# Refining a nanobody against an SMI1/KNR4 family protein, step by step

The target is an SMI1/KNR4 family protein from Eubacteriales, and the stretch used here may be a single domain of it. The binder is a nanobody, a small antibody domain that recognizes its target mainly through three loops, CDR1, CDR2 and CDR3.

Target sequence: MKSIEWKRPDKPINREDIAKVEQIFGASFPEDYVNCIQLYHGGKAKPNGVDLNGNVRVFAKLLSFLDDSFYNIVNTYINNKDRFMDGIYPFAIDPGGNYFCFDFRKDKNNPTIVFWNHEIAVNASDYDPEDLKRFSLEEAQERAMEKVCNSFSELLGMLHD

Starting nanobody sequence: QVQLVESGGGLVQAGDSLRVSCAGSGFPFSAYMLGWFRQAPGKEREFVASIDNEDFELYADSVRGRFTISRDNAESMMYLQMNSLKPEDTAVYYCAARGPGPGFPLLPEGYDYWGQGTQVTVSS

This is the structural model for those sequences.
Amino acid sequence: MKSIEWKRPDKPINREDIAKVEQIFGASFPEDYVNCIQLYHGGKAKPNGVDLNGNVRVFAKLLSFLDDSFYNIVNTYINNKDRFMDGIYPFAIDPGGNYFCFDFRKDKNNPTIVFWNHEIAVNASDYDPEDLKRFSLEEAQERAMEKVCNSFSELLGMLHD
Amino acid sequence: QVQLVESGGGLVQAGDSLRVSCAGSGFPFSAYMLGWFRQAPGKEREFVASIDNEDFELYADSVRGRFTISRDNAESMMYLQMNSLKPEDTAVYYCAARGPGPGFPLLPEGYDYWGQGTQVTVSS
Repeated sequence: MKSIEWKRPDKPINREDIAKVEQIFGASFPEDYVNCIQLYHGGKAKPNGVDLNGNVRVFAKLLSFLDDSFYNIVNTYINNKDRFMDGIYPFAIDPGGNYFCFDFRKDKNNPTIVFWNHEIAVNASDYDPEDLKRFSLEEAQERAMEKVCNSFSELLGMLHD
Repeated sequence: QVQLVESGGGLVQAGDSLRVSCAGSGFPFSAYMLGWFRQAPGKEREFVASIDNEDFELYADSVRGRFTISRDNAESMMYLQMNSLKPEDTAVYYCAARGPGPGFPLLPEGYDYWGQGTQVTVSS
């Protein structure tokens, strides 16, 4: 794995702690992510820049598995659930309150990584009726996401100063 | 017993800078997440910035690069430095706080305590 410094991670967790979140999501996290977060969940990455479609995004902080974290992974999902498409689960935050997410829609064993922009994201109650004639809700929710790469390990390999 | 008191609002011209402050008391200030929200007339209260107990900062896209949140735990103060102000920044600015625990920093529901607000008006 590329040498990433994980600053101020939360206390280590075990596989049982991770499995509880997997049960809530209805998804199995990829092993490269599981191996990392056992030690480094809640940690801030250095380096943390990600080139994405001509922009530099910031992979700032892994979401935490601790119940009392400000950035708890379950609470993050629940508070955004109706704006996420099914099969999309957040695992890291950027400085703007946007998320890096696993995308399980095409492969439940090998999710890809997408960047989810909370400013573009909509749910049914936010959805402008005029947009219904241009886009379905699902198409509108897809527009909030940009594909980043094919795995968590690939994402970590992309990080730069 | 918990109090959050904003100050420093005022009338400024577009392009000016302004610093608003929030004094906190009655809670373990250094352990708390702090946030700034704003509300323009006829609109919902919206997220501006937050800073956690370890100085991890979040910003709304509309203010990123122009606004800077900071905290001084020794004085129990939070600040919002607002540079390159625009008329659309006109709003009542509220400071907010919450203790450790599950929450969501981008939503007003994620904060337990609120100040009464300070008016910032940016004229063109």

The target site is mixed in character. Strand residues K44, A60, K61 and I93 form a patch that is part greasy and part positively charged, with the loop residues Y71 and P95 beside it. Another loop brings D67, D68 and the aromatic F70, and a helix offers the polar N75 and N79.

In the starting design, CDR2 covers the strand patch. The binder's F56 packs against K44, A60, K61, Y71 and I93, L58 rests on I93 and P95, and Y59 pairs with P95, backbone to backbone. D52 and CDR1's M33 both touch F70 and Y71. CDR3 reaches toward the acidic loop and the helix, where the binder's G101 shares a backbone hydrogen bond with D68 and F104 packs on N79 and Y99.

Each candidate below changes the working design, meaning the best one so far, and replaces it only if it is predicted to bind better. Structures and binding effects alike are computed estimates, and only experiments could confirm them.

## 1. G103S

This candidate changes a CDR3 glycine to serine. On this prediction, G103S would make binding far stronger, so it enters the working design. G103 only grazes the target's F70 and N75. S103 is modelled with three hydrogen bonds: its backbone bonds to the backbone of F70 and also to N75, while its side chain bonds to F70's backbone. Nearby, the binder's N53 now packs on F70 and P102 on N72, although F104 loses Y99 and P105 loses Y71. A likely reason for the gain is that serine adds a small polar group where glycine has no side chain at all.

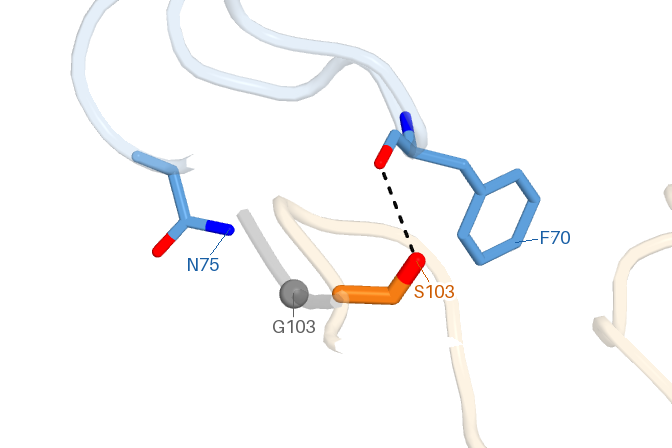
Close-up of G103S, with the old side chain in gray, the new one in orange and the target's F70 and N75 in blue. Only one of the repeated predictions is pictured each time, with dashes for its possible hydrogen bonds; only those that persist from model to model count as bonds in the text.

## 2. P100V

The next mutation, also in CDR3, swaps a rigid proline for valine. The P100V variant's predicted binding to the target falls far short of the working design, which stays as it was. P100 makes only slight contact with the target's D68 and F70, and the model finds no dependable placement for V100. Because the original contact is so light, its loss alone does not explain so large a drop. Proline restricts the backbone more than valine does, so a loosened loop is one possible cause.

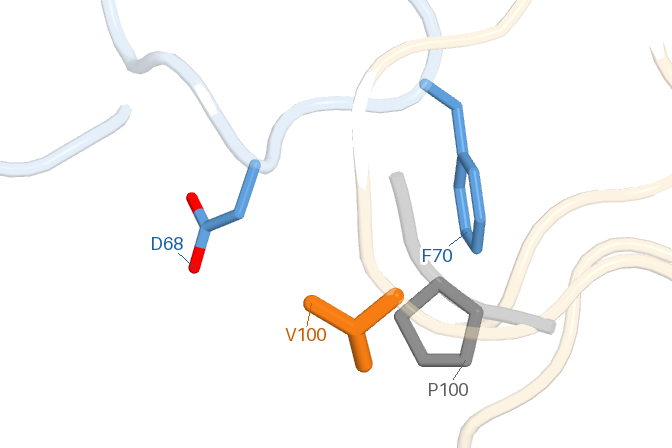
Close-up of P100V beside the target's D68 and F70.

## 3. P102I

Two positions along CDR3, proline gives way to the greasier, branched isoleucine. With P102I, the binder is modelled to hold the target much less firmly, and the mutation is dropped. P102 packs against the target's D67, N72 and N75, whereas I102 keeps no steady contact with the target. Its neighbor S103 also loses its backbone hydrogen bonds to F70 and N75. Isoleucine may simply find little to suit it among these polar and charged residues.

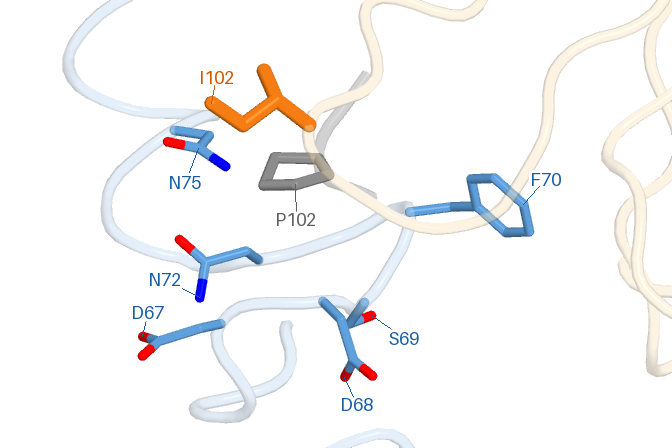
Close-up of P102I, with the target's D67, D68, S69, F70, N72 and N75.

## 4. F104W

This candidate enlarges an aromatic CDR3 side chain, phenylalanine to tryptophan. For F104W, predicted binding to the target is steady, and the working design is kept. F104 packs on N79, a polar residue on the target's helix, and W104 does the same. The larger ring gains no new partner, which fits the flat result.

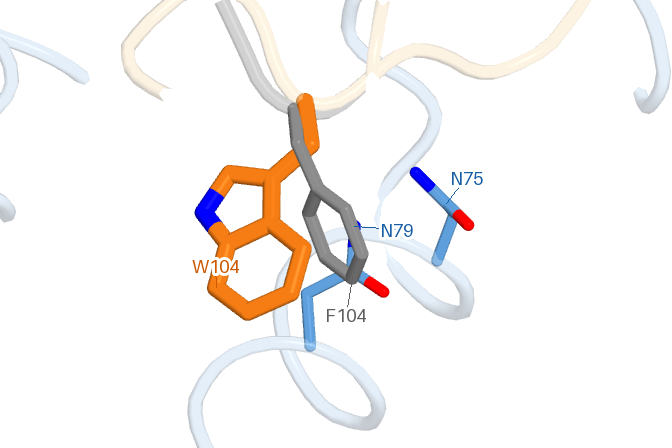
Close-up of F104W near the target's N75 and N79.

## 5. F104N

The same position now receives asparagine, which is smaller and polar. The F104N variant's predicted affinity probably stays level with that of the working design, so nothing is carried forward. The contacts alone would suggest a loss. N104 merely brushes the target's N79, P102 comes away from N72, and S103 gives up both its backbone and its side-chain hydrogen bonds to F70's backbone. The contacts do not explain why binding holds up, but the prediction does suggest that an aromatic ring is not essential here.

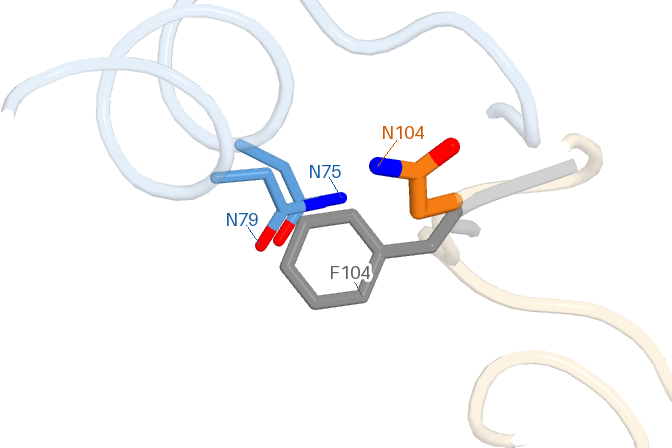
Close-up of F104N near the target's N75 and N79.

## 6. L58I

In CDR2, leucine becomes isoleucine, a side chain with the same atoms but a different branching point. Our model suggests that L58I hinders recognition of the target, and the working design stands. L58 packs on the target's Y71, I93 and P95. I58 keeps Y71 and picks up G96, but loses I93 and P95. Elsewhere, F56 loses K44 and P102 loses N72. Since the two side chains are equally greasy, shape is the likelier issue: isoleucine branches closer to the backbone and may fit this surface less well.

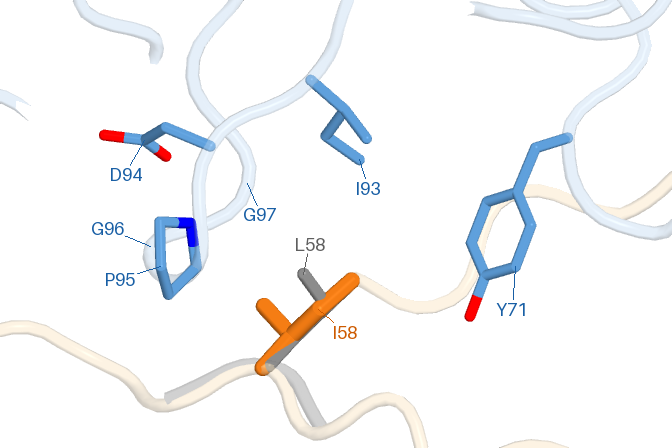
Close-up of L58I, with the target's Y71, I93, D94, P95, G96 and G97.

## 7. N53T

Here a CDR2 asparagine is replaced by threonine, which is slightly smaller and still polar. On this prediction, N53T would make binding far weaker, and N53 is retained. In the working design N53 packs on the target's F70, while T53 cannot be placed with any confidence. Threonine lacks asparagine's flat amide group, which may matter beside an aromatic ring, though the contacts do not settle the point.

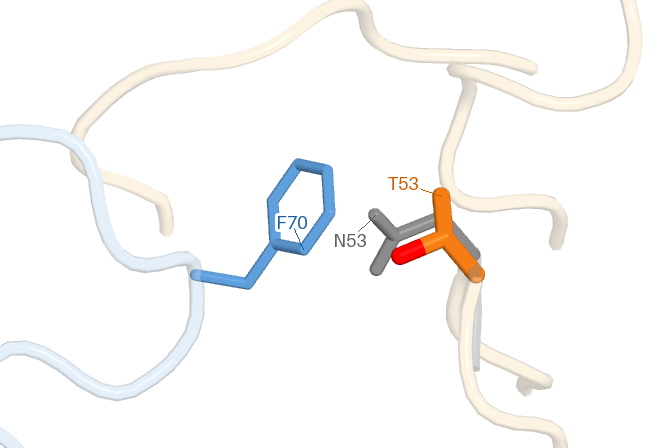
Close-up of N53T beside the target's F70.

## 8. S103N

This candidate returns to CDR3 position 103, exchanging serine for the larger asparagine. The S103N variant's predicted binding to the target is well below that of the working design, so S103 remains. All three of S103's hydrogen bonds, two to F70's backbone and one to N75, disappear, and N103 makes only passing contact with F70 and N79. P102 also loses N72, while E54 gains packing on the target's R8. Asparagine is polar too, so its extra size is the more plausible problem.

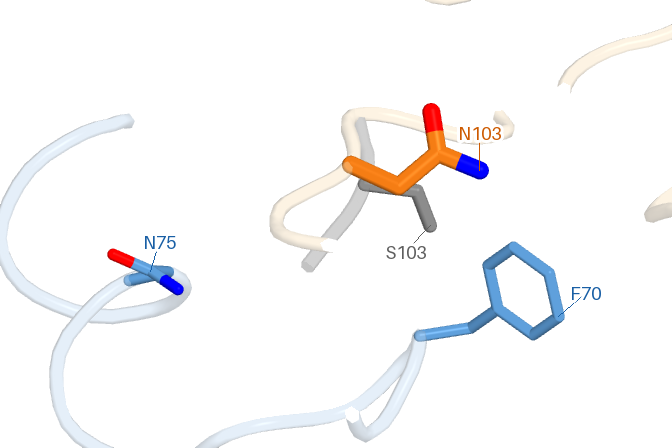
Close-up of S103N near the target's F70 and N75.

## 9. F56L

At the center of the CDR2 contact, phenylalanine becomes leucine, which is greasy but not aromatic. With F56L, the binder is expected to hold the target much less firmly, and the mutation is not kept. F56 touches five target residues, K44, A60, K61, Y71 and I93, but L56 has no reliable position in the model. Leucine is smaller and has no ring, so it probably cannot cover this broad patch as well.

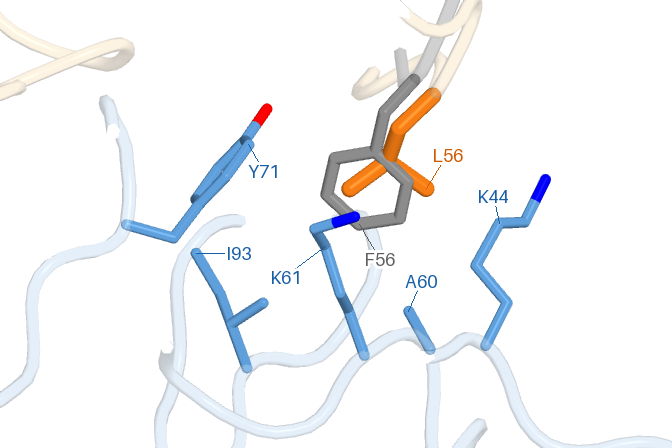
Close-up of F56L over the target's K44, A60, K61, Y71 and I93.

## 10. P100V + P102I + F104N

Three CDR3 mutations, each already seen alone, are now made together. For P100V + P102I + F104N, predicted binding to the target is higher, and all three join the working design. V100 packs on the target's D68 and F70. I102 packs on N75 and I78, and its backbone hydrogen-bonds to N79. N104 packs on N79. S103 loses its earlier hydrogen bonds to F70 and N75, but its backbone gains one to N79. The loop appears to settle differently, giving the greasy I102 a greasy partner in I78. The gain belongs to the set, since no candidate here separates the three contributions.

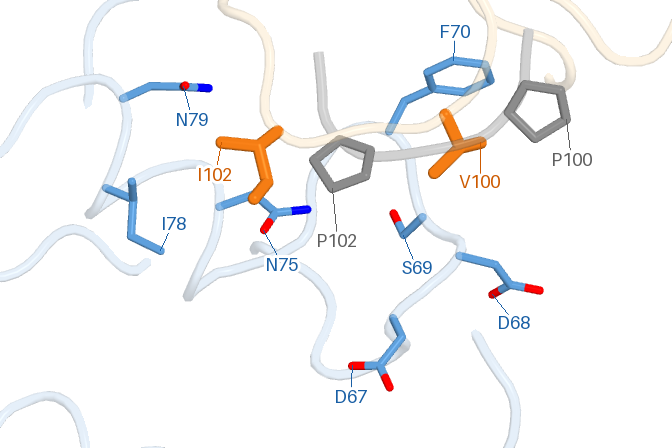
Close-up of P100V and P102I, with the old binder laid onto the new pose, beside the target's D67, D68, S69, F70, N75, I78 and N79.

## 11. G101Y

This mutation puts a large aromatic tyrosine where CDR3 has a glycine. The G101Y variant's predicted affinity probably sinks far below that of the working design, so G101 stays. G101 barely meets the target's N75, and Y101 has no trustworthy placement. With so little contact to lose, the likelier trouble is bulk: tyrosine needs room that glycine does not.

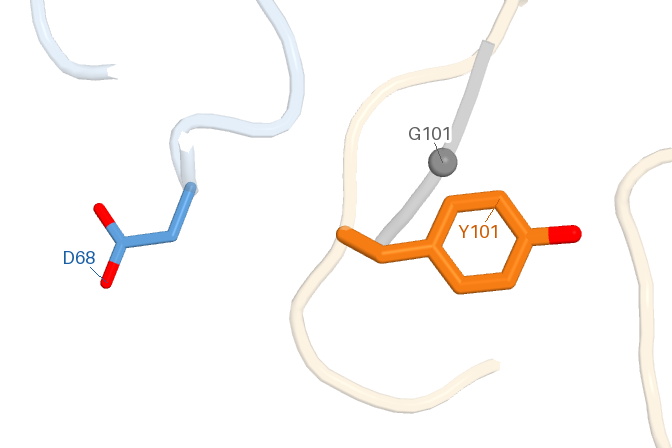
Close-up of G101Y beside the target's D68.

## 12. F56W + G99F + I102Y

Three positions change at once, one in CDR2 and two in CDR3, and each receives a large aromatic residue. Our model suggests that F56W + G99F + I102Y severely hinders recognition of the target, and none of the three is kept. F56 loses its broad contact with the strand patch, G99 its light touch on F70, and I102 its packing on N75 and I78 and its backbone hydrogen bond to N79. None of the new side chains is placed confidently. Added bulk is a plausible common cause, but the blame cannot be divided among them.

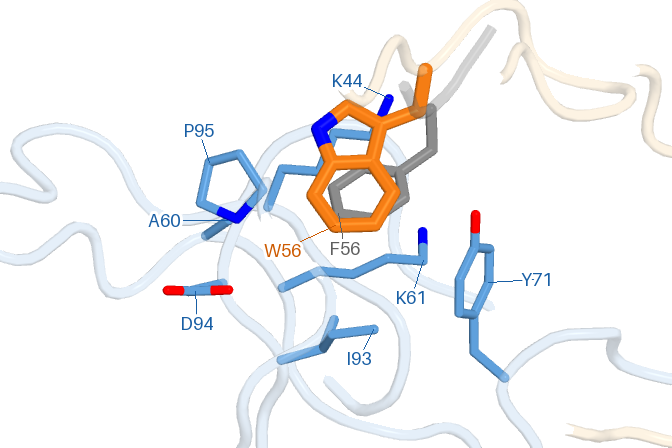
Close-up of F56W, with the target's K44, A60, K61, Y71, I93, D94 and P95.

## 13. S103G

Position 103 in CDR3 changes from serine to glycine, within the loop that now carries V100, I102 and N104. On this prediction, S103G would make binding stronger, and glycine enters the working design. G103 keeps the backbone hydrogen bond to the target's N79 that S103 made, although I102 loses its own. In this loop the serine side chain had no listed bond to the target, so removing it may cost little. The contacts do not show where the improvement comes from.

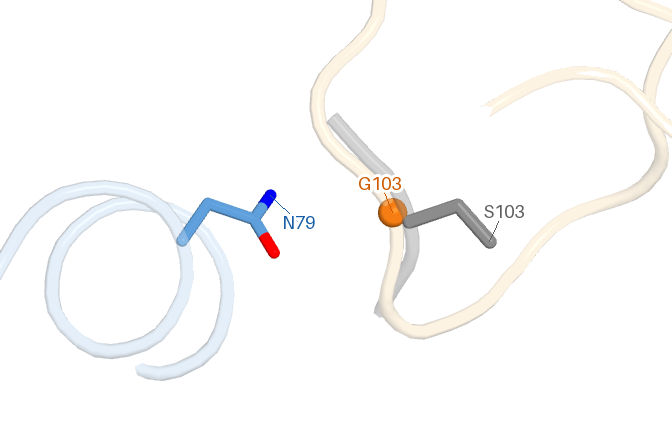
Close-up of S103G beside the target's N79.

## 14. F56M

Position 56 in CDR2 now receives methionine, which is long, flexible and greasy. The F56M variant's predicted binding to the target underperforms the working design, and F56 stays. M56 still packs on the target's K44, K61 and Y71, but loses A60 and I93. A flexible chain probably covers the patch less fully than a flat, rigid ring.

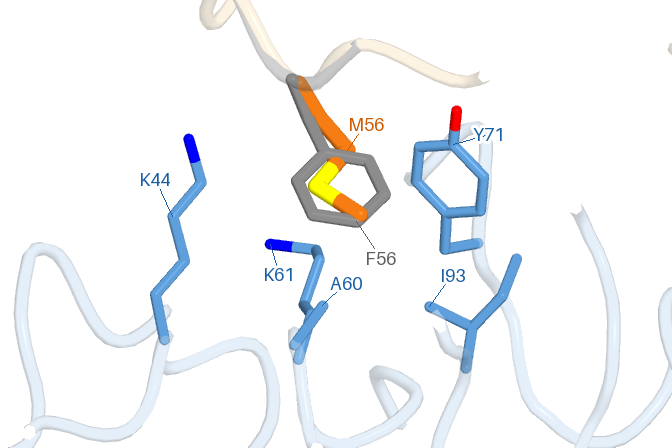
Close-up of F56M over the target's K44, A60, K61, Y71 and I93.

## 15. D52E

In CDR2, aspartate becomes glutamate, which has the same charge and one more carbon. With D52E, the binder is predicted to hold the target less firmly, and D52 is kept. D52 packs on the target's F70 and Y71, while E52 keeps only Y71. N53 also loses F70, and D61 loses its packing on E119. In return, the binder's D55 forms salt bridges with R8 and K44, and E54 no longer sits near the like-charged D10. Those gains evidently do not compensate in the model. As the charge is unchanged, the added length is the likely cause.

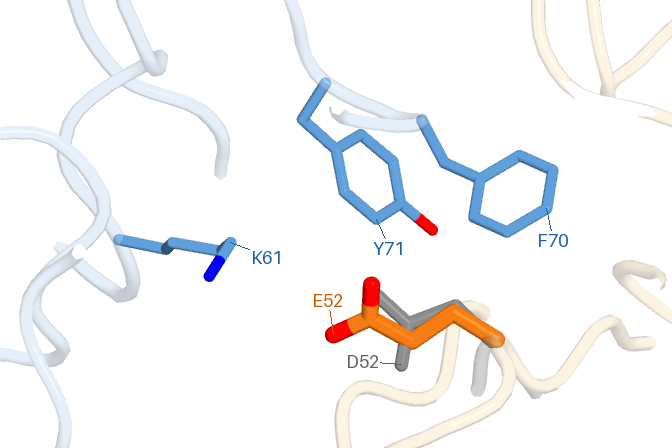
Close-up of D52E, with the target's K61, F70 and Y71.

## The design that emerges

The best design overall is the one reached with S103G. It differs from the starting nanobody by P100V, P102I and F104N, with position 103 back to its original glycine, and its predicted binding is far stronger than the starting design's.

Final nanobody sequence: QVQLVESGGGLVQAGDSLRVSCAGSGFPFSAYMLGWFRQAPGKEREFVASIDNEDFELYADSVRGRFTISRDNAESMMYLQMNSLKPEDTAVYYCAARGVGIGNPLLPEGYDYWGQGTQVTVSS

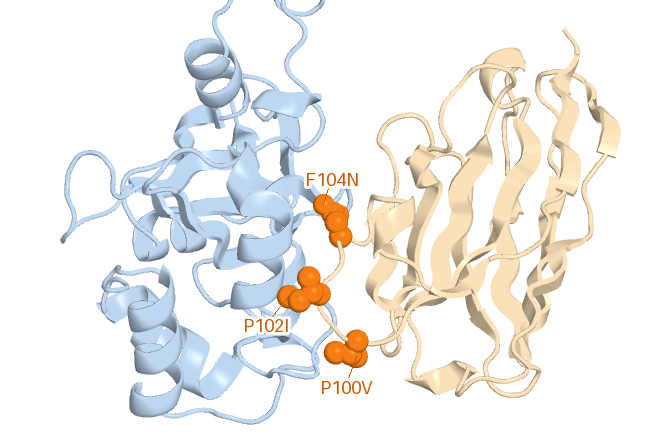
The whole final complex, with the target in pale blue, the binder in pale orange and the side chains that differ from the start as orange spheres.

## What this target wants from a binder

The predictions favor a CDR2 that stays much as it began. Position 56 wants phenylalanine over the patch formed by K44, A60, K61, Y71 and I93: leucine and methionine both do worse, and tryptophan fails in a combination that leaves its own effect unclear. Position 58 favors leucine over isoleucine against Y71, I93 and P95. Beside F70, position 53 favors asparagine over threonine, and position 52 favors the shorter acid, aspartate.

CDR3 depends more on context. Valine at 100 and isoleucine at 102 are each predicted to be harmful alone, yet they belong to a favorable set with asparagine at 104, where they pack near F70 and I78. They are best treated as a group. Position 104 itself tolerates phenylalanine, tryptophan or asparagine. Position 103 wants something small, serine in the original loop and glycine in the revised one, while asparagine does poorly in the original.

What to avoid, on these predictions, is bulk at G101, and probably crowding large aromatics into several positions at once. Charge leaves an open question: the binder's E54 and D61 still lie near the target's acidic D10 and E119, and no candidate here changes either one.